The target was a glutaredoxin from the red algal class Florideophyceae, a member of a family of small proteins that use glutathione. Its site was a surface of helices and loops with exposed aromatic, aliphatic and charged side chains.

Target sequence: MAKPIMDLIVKQDIEQLIHDHTIMIFMKGSKLEPMCGFSNSVIRIFNTFQIPYYTFNVLENTNIRQGIKIYSDWPTIPQVYIKGEFIGGADIIIGLYQSKKLQEVIEGQLHS

Starting design, an 80-residue minibinder: QRLVRFSEEDVRDYFEEVLFRARRRNPGIRFTPATEREARAILARRLREELRRIADDPELVRRVVFEMVAEVFERARAAQ

A model of the two together, with the target as the first chain:
Amino acid sequence: MAKPIMDLIVKQDIEQLIHDHTIMIFMKGSKLEPMCGFSNSVIRIFNTFQIPYYTFNVLENTNIRQGIKIYSDWPTIPQVYIKGEFIGGADIIIGLYQSKKLQEVIEGQLHS
Amino acid sequence: QRLVRFSEEDVRDYFEEVLFRARRRNPGIRFTPATEREARAILARRLREELRRIADDPELVRRVVFEMVAEVFERARAAQ
Repeated sequence: MAKPIMDLIVKQDIEQLIHDHTIMIFMKGSKLEPMCGFSNSVIRIFNTFQIPYYTFNVLENTNIRQGIKIYSDWPTIPQVYIKGEFIGGADIIIGLYQSKKLQEVIEGQLHS
Repeated sequence: QRLVRFSEEDVRDYFEEVLFRARRRNPGIRFTPATEREARAILARRLREELRRIADDPELVRRVVFEMVAEVFERARAAQ
């Protein structure tokens, strides 16, 4: 199927967000007030690692919310990016954490 | 840290995520409009029956979602 067309300004905004921050998590709500159980689960997992991360609340920007799904070719929120690379959504992050492989993935991305 | 209950939308989004991944791993299984309708029906039924019970437990939510995706694939394979 043909890839959806994304507004160039929206793409530029997304790229700035993911490249301005070593770890960027697009989520529903904020760190202090998550608005989705899976967004909450992902940030709780990242809190265990004592590694700085930034979040973007997609509920405040419909263009970014729609655009990030096109950008990653991934249908859901939350979405985790490390050094500009899409790592996964909730299922991947929770799975990596439960198998105790998430730290290795984070370290691998940070040193790549 | 405050626990957040899983809403119907949370479970639906997660179901879509897991189904998306499963379809990419199984490109030989065709999803028709009938299969898509069955997937929505399975999701609606399981939400009615189980959401209240599982909404506070992320592992139960994951289990129910994985079961739903497996059921969808069972239906899709049977239709081929």

The binder's first helix lay across target Phe38, Trp74 and Asp91, with acidic residues reaching target Lys28 and Arg65. The loop before it met target Gly37 and Asn40, and the third helix reached target Phe38, Asp91, Ile94 and Gln98. All structures and binding effects here were computed, and none was measured. Each step made one or more swaps in the template, meaning the best design up to that point, and was compared with it.

Step 1 made E16Q, and the variant was predicted to bind more weakly. Binder Glu16, in the first helix, had only grazed target Pro75 and Thr76, yet with glutamine the binder could not be placed reliably. Such light contacts do not explain the loss. The starting design remained the template.

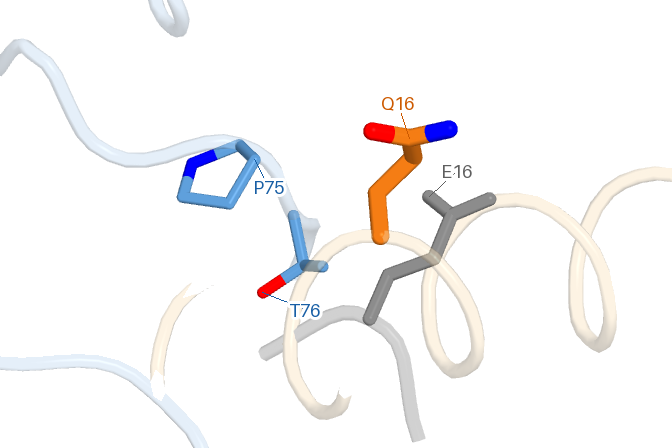
E16Q beside target Pro75 and Thr76, with the old side chain in gray, the new one in orange and target residues in blue. In every panel, a dashed line is a polar contact in that particular model; some don't hold up in repeat predictions, and the text doesn't count them.

Step 2, V4I+F66Y, gave tighter predicted binding and became the template. In the binder's loop, Val4 had rested against target Gly37 and Asn40, whereas the larger Ile4 met Pro34 and Asn40. In the third helix, Phe66 had hardly reached target Asp91, while Tyr66 lay against it and formed a hydrogen bond. Tyrosine's added hydroxyl is a natural partner for a carboxylate, but the swaps came together, so the gain belongs to the pair.

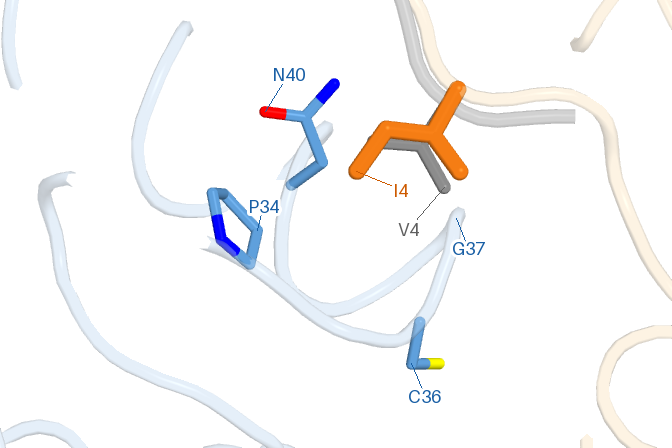
V4I with target Pro34, Cys36, Gly37 and Asn40.

With R24I+R62Y in step 3, the design was predicted to bind much more weakly. Binder Arg24, in the first helix, had only brushed target Asp73 and Trp74. Binder Arg62, in the third, had formed a salt bridge with target Asp91 and leaned on Ile94. The variant had no dependable binding position and was dropped. Tyrosine cannot replace that salt bridge, which is a plausible cause, although neither swap was tested alone.

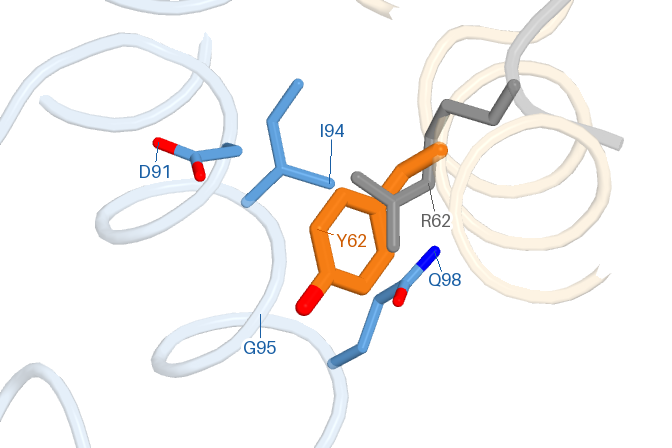
R62Y near target Asp91, Ile94, Gly95 and Gln98.

Step 4 tried E17Q, which weakened predicted binding sharply and was discarded. Binder Glu17, in the first helix, had sat among target Trp74, Thr76, Gly89 and Asp91, hydrogen bonding to Thr76 and to the backbone of Ala90 and Asp91. Removing a negative charge so near Asp91 might have looked helpful, but no convincing complex emerged. The likely reason is that a carboxylate accepts hydrogen bonds on both oxygens and is well suited to backbone NH groups, while glutamine trades one oxygen for a donor.

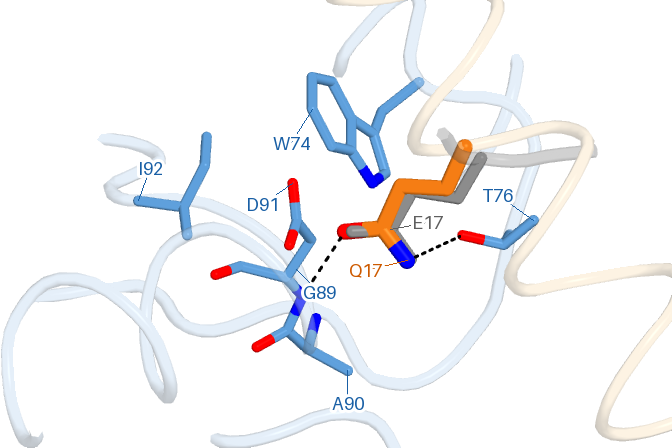
E17Q among target Trp74, Thr76, Gly89, Ala90, Asp91 and Ile92.

F6Y+E17R, in step 5, was also predicted to bind far more weakly. Binder Phe6 had covered target Gly37 and Phe38 from the loop, and tyrosine added a polar group there. Arginine at binder position 17 put a long, positive hydrogen bond donor where glutamate had engaged target Thr76 and the nearby backbone. The binder's placement became uncertain. Given step 4, losing Glu17 could have been enough, and the effect of Tyr6 stayed unknown. Neither swap was kept.

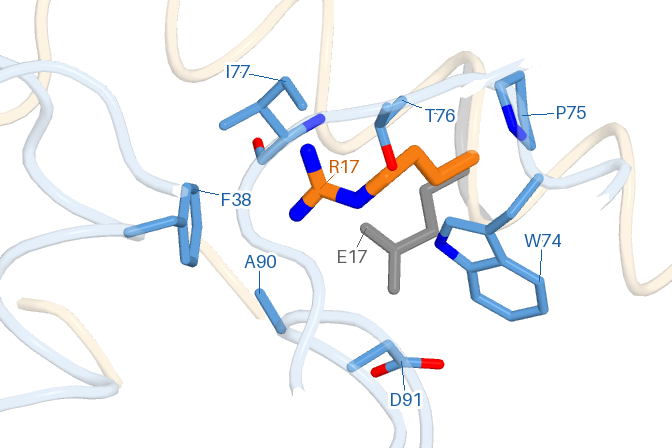
E17R, with the variant laid onto the earlier design's pose, beside target Phe38, Trp74, Thr76, Ala90 and Asp91.

In step 6, Y66A led to weaker predicted binding. Alanine had neither the ring nor the hydroxyl with which binder Tyr66 had held target Asp91, and the complex could not be modelled with confidence. This suggested that the tyrosine contributed in its own right, and it stayed in the template.

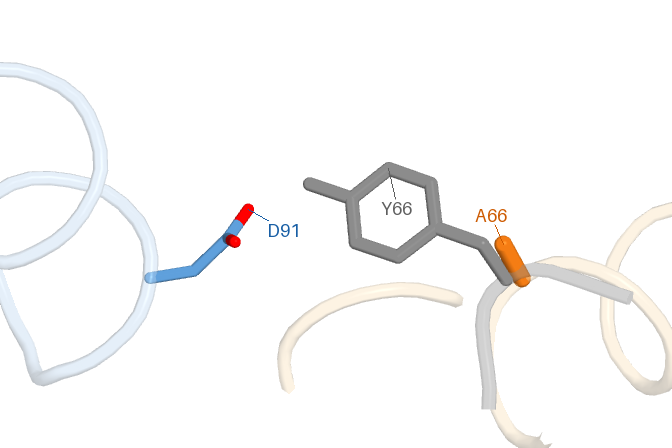
Y66A next to target Asp91.

Step 7 introduced R21I, and the design was predicted to bind much more tightly. Binder Arg21, in the first helix, had lain against target Trp74, Asp91 and Ile92 and formed a salt bridge with Asp91. Ile21 touched the same residues without the bridge. A compact hydrophobic side chain probably suited the tryptophan and isoleucine better than a flexible, charged one, particularly as binder Arg62 already offered Asp91 a countercharge. Elsewhere, binder Ile4 moved from target Pro34 to Gly37. This variant became the template.

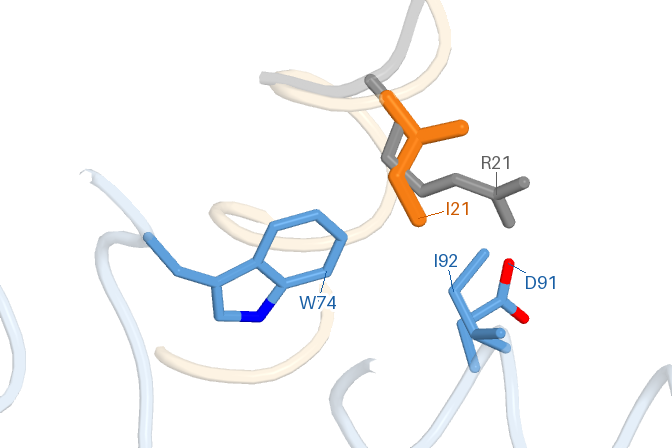
R21I with target Trp74, Asp91 and Ile92.

Y14R followed in step 8, with a large drop in predicted binding. Binder Tyr14, in the first helix, had fitted against target Phe38, Ala90 and Asp91 and hydrogen bonded to Asp91. Arginine could in principle pair with that aspartate, but the variant found no reliable position. The spot appeared to need the aromatic ring as well as a polar tip, and Tyr14 was retained.

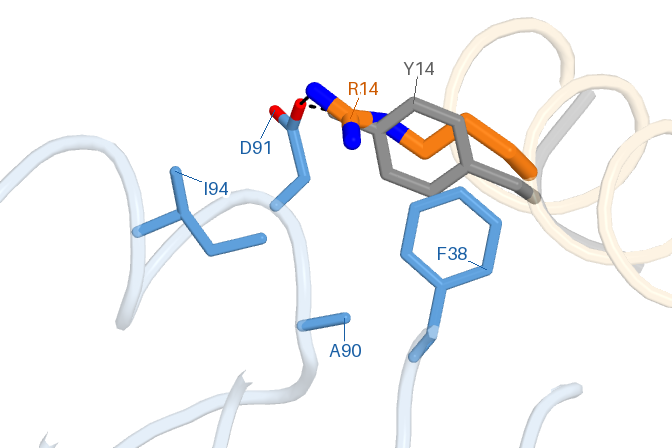
Y14R beside target Phe38, Ala90, Asp91 and Ile94.

Step 9, V61A, was predicted to bind much more weakly and was set aside. Binder Val61 had reached target Phe38 from the third helix, while alanine made no consistent contact with the target. Trimming the valine probably left a gap in the hydrophobic cover around that ring.

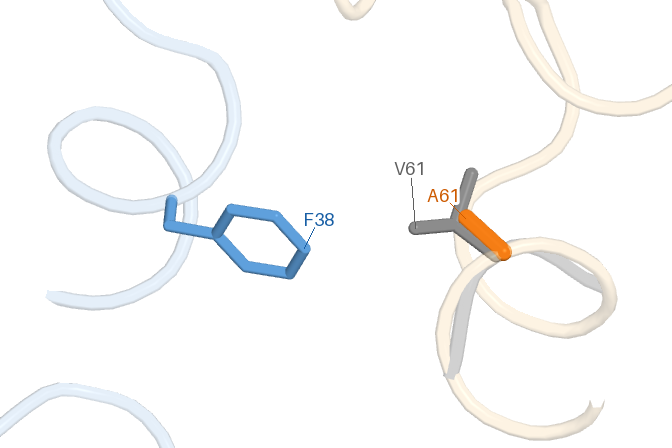
V61A next to target Phe38.

Step 10 repeated E17Q on the template that now carried Ile21, and predicted binding was again far weaker. Binder Glu17 had still been hydrogen bonded to target Thr76 and the backbone of Ala90 and Asp91, and glutamine again left the binder without a trustworthy placement. The improvement one helical turn away had apparently not made the carboxylate dispensable, so the template stood.

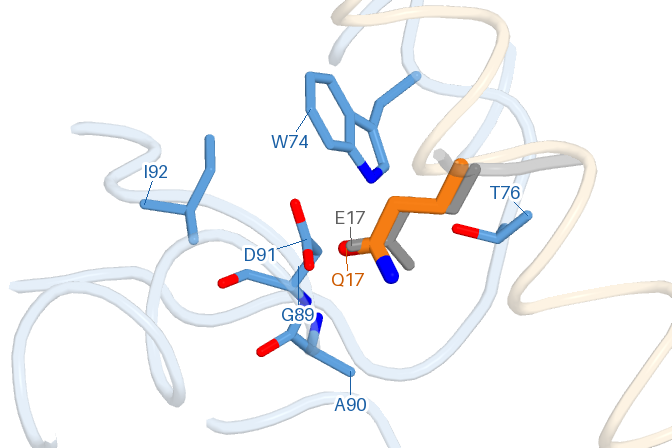
E17Q in the Ile21 background, with target Trp74, Thr76, Gly89, Ala90, Asp91 and Ile92.

After P58L in step 11, the design was predicted to bind far more tightly and took over as the template. Binder Pro58, in the third helix, had made no lasting target contact, whereas Leu58 reached both Phe38 and Ile94 of the target. Leucine plausibly covered a hydrophobic patch that proline had left open. The interface also adjusted elsewhere: binder Ile4 gained target Ser41 and Arg44, and binder Asp10 gained Phe38. Binder Glu9 lost its salt bridge to target Arg65, and Glu17 no longer pressed against Asp91, though it kept its hydrogen bonds.

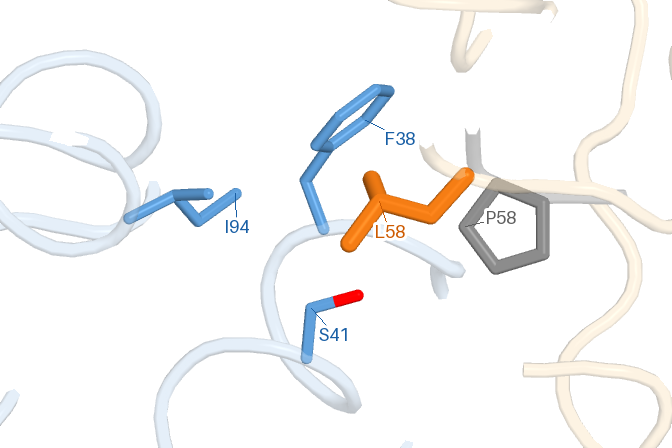
P58L with target Phe38, Ser41 and Ile94.

Step 12 combined E9N+F20I, for much weaker predicted binding. In the first helix, binder Glu9 had formed a salt bridge with target Lys28, and the shorter, neutral Asn9 had no stable partner. Binder Phe20 had spanned target Trp74 and Pro75, while Ile20 reached only Pro75. Binder Ile4 also lost target Ser41 and Arg44 and binder Glu16 lost Thr76, although Glu17 again pressed on Asp91. The missing charge pair, the missing aromatic contact or both could account for the result. Neither swap was carried forward.

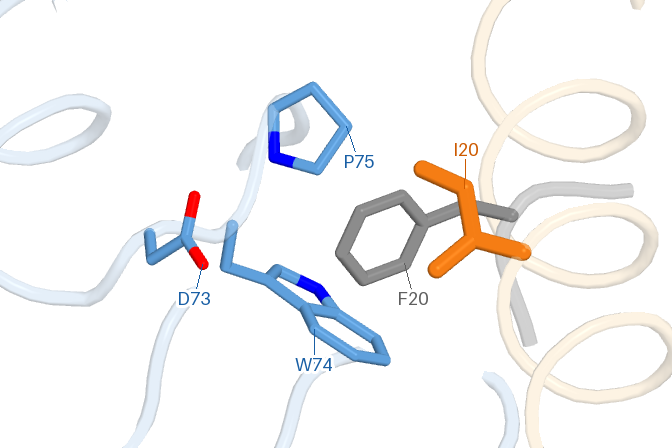
F20I near target Asp73, Trp74 and Pro75.

L58F, in step 13, was predicted to bind more weakly. Binder Phe58 kept the leucine's contacts with target Phe38 and Ile94 and added Ser41. Binder Glu9 regained target Arg65 and Glu17 rested on Asp91, but binder Ile4 lost Ser41 and Arg44, and binder Arg24 lost the salt bridge it made with target Asp73 in the template. The bulkier ring may have shifted the whole binder, so that reaching further locally cost it contacts elsewhere. Leu58 stayed.

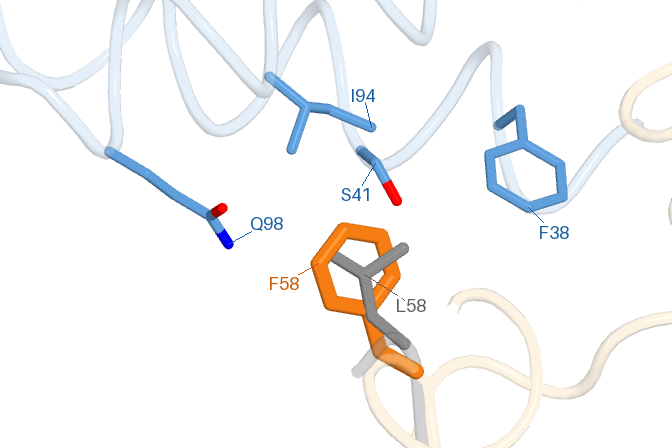
L58F beside target Phe38, Ser41, Ile94 and Gln98.

Step 14 made F20L+R62K, and predicted binding fell steeply. Binder Leu20 still touched target Trp74 and Pro75, though without an aromatic face. Binder Lys62 preserved the arginine's contact with target Ile94 and its hydrogen bond to Gln98, but not the salt bridge to Asp91. Binder Ile4 and Glu16 also slipped from target Ser41 and Thr76, respectively. Arginine's broad tip may serve Asp91 and Gln98 together in a way lysine cannot, but the cost could not be divided between the swaps. The template was unchanged.

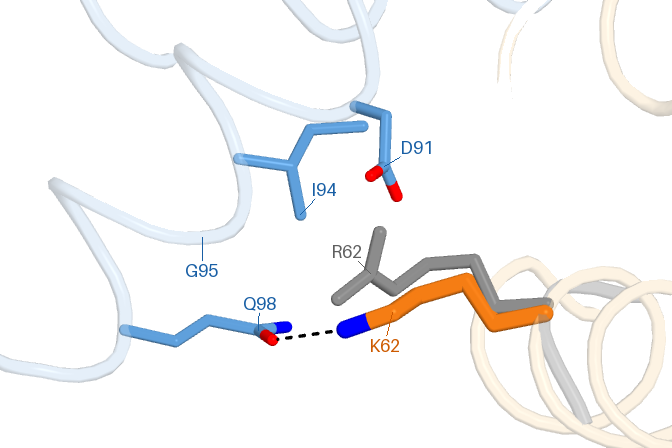
R62K with target Asp91, Ile94, Gly95 and Gln98.

The E17R+Y66K variant of step 15 was predicted to bind far more weakly and was rejected. It removed the hydrogen bonds of binder Glu17 to target Thr76 and the Ala90 and Asp91 backbone, along with the hold of binder Tyr66 on Asp91. No well-defined complex resulted. Extra positive charge near that aspartate was apparently no substitute for these specific interactions.

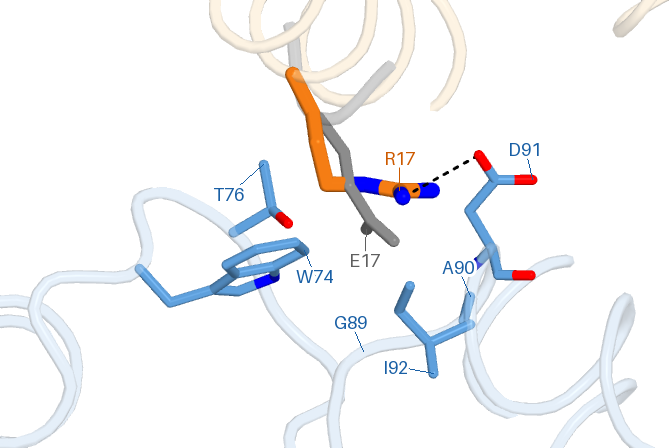
E17R among target Trp74, Thr76, Gly89, Ala90, Asp91 and Ile92.

In step 16, R24S+L58Y gave much weaker predicted binding. Binder Ser24 had no regular target contact where arginine had paired with Asp73. Binder Tyr58 kept target Ile94 and hydrogen bonded to Gln98, but left Phe38, and binder Ile4 lost target Gly37, Ser41 and Arg44. The new hydrogen bond seemingly did not repay these combined losses, and both swaps were discarded.

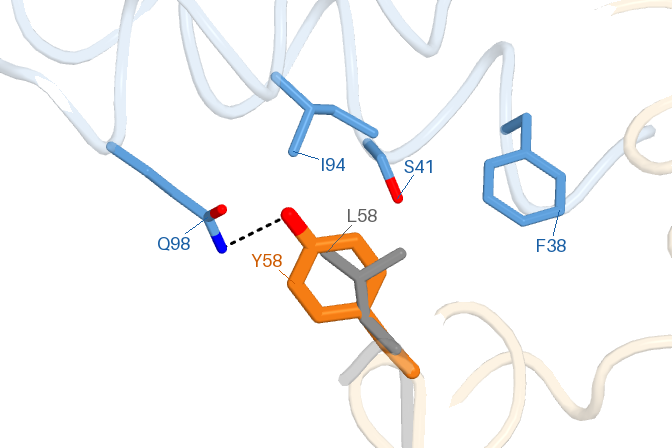
L58Y near target Phe38, Ser41, Ile94 and Gln98.

Step 17, R24Y+L58F, was predicted to bind much more weakly, leaving the template in place. Binder Tyr24 lost the salt bridge to target Asp73 and found no steady replacement. Binder Phe58 met target Phe38, Ser41 and Ile94, and the other shifts resembled step 13, except that binder Ile4 also lost target Gly37. Since L58F alone had cost less on the same template, the comparison suggested that Arg24 was contributing.

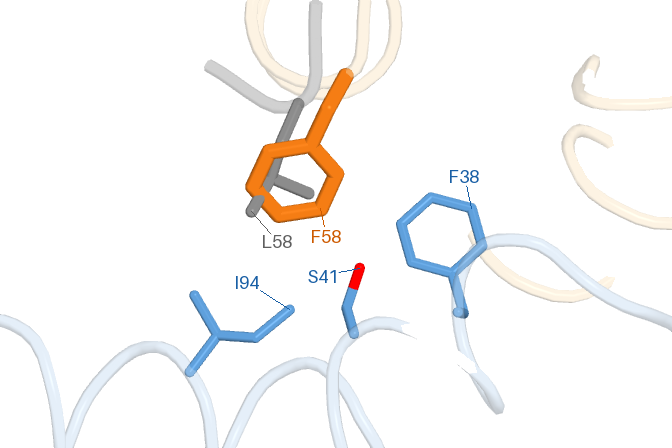
L58F with target Phe38, Ser41 and Ile94.

The best design overall came from step 11 and carried V4I+R21I+P58L+F66Y. It was predicted to bind far more tightly than the starting design, and its interface was modelled with confidence.

Final sequence: QRLIRFSEEDVRDYFEEVLFIARRRNPGIRFTPATEREARAILARRLREELRRIADDLELVRRVVYEMVAEVFERARAAQ

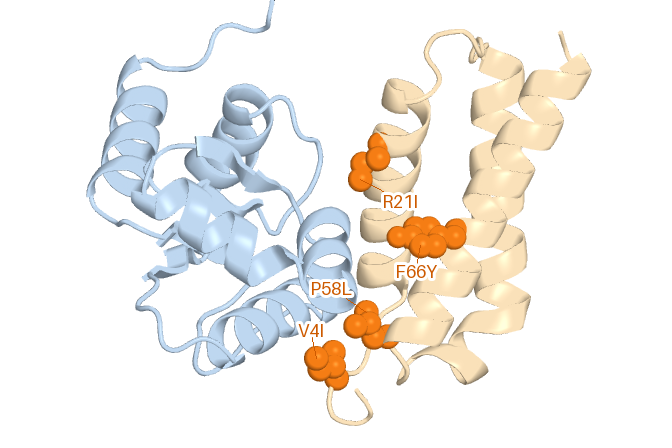
The whole final complex, with the target in pale blue, the binder in pale orange and the side chains that differ from the start as orange spheres.

Against this target, the predictions favored a glutamate at binder position 17, hydrogen bonded to target Thr76 and the backbone of Ala90 and Asp91, with close-fitting hydrophobic groups on either side. Target Phe38 was covered by binder Phe6, Tyr14, Leu58 and Val61, with the leucine also reaching target Ile94. Target Trp74 was covered by binder Phe20 and Ile21. The large predicted gains both came from medium-sized aliphatic side chains, at positions 21 and 58.

The favored partners for target Asp91 were tyrosines at binder positions 14 and 66 and an arginine at 62. Around the edge, binder Glu9 and Asp13 paired with target Lys28, binder Arg24 paired with target Asp73, and binder Ile4 lay along the target helix from Gly37 to Arg44.

The predictions argued against neutralizing binder Glu17 or Glu16, shrinking Val61 or Tyr66 to alanine, replacing Tyr14 with arginine, or putting an aromatic ring at position 58. They also favored keeping Phe6, Glu9, Phe20, Arg24 and Arg62, though that evidence came only from paired swaps.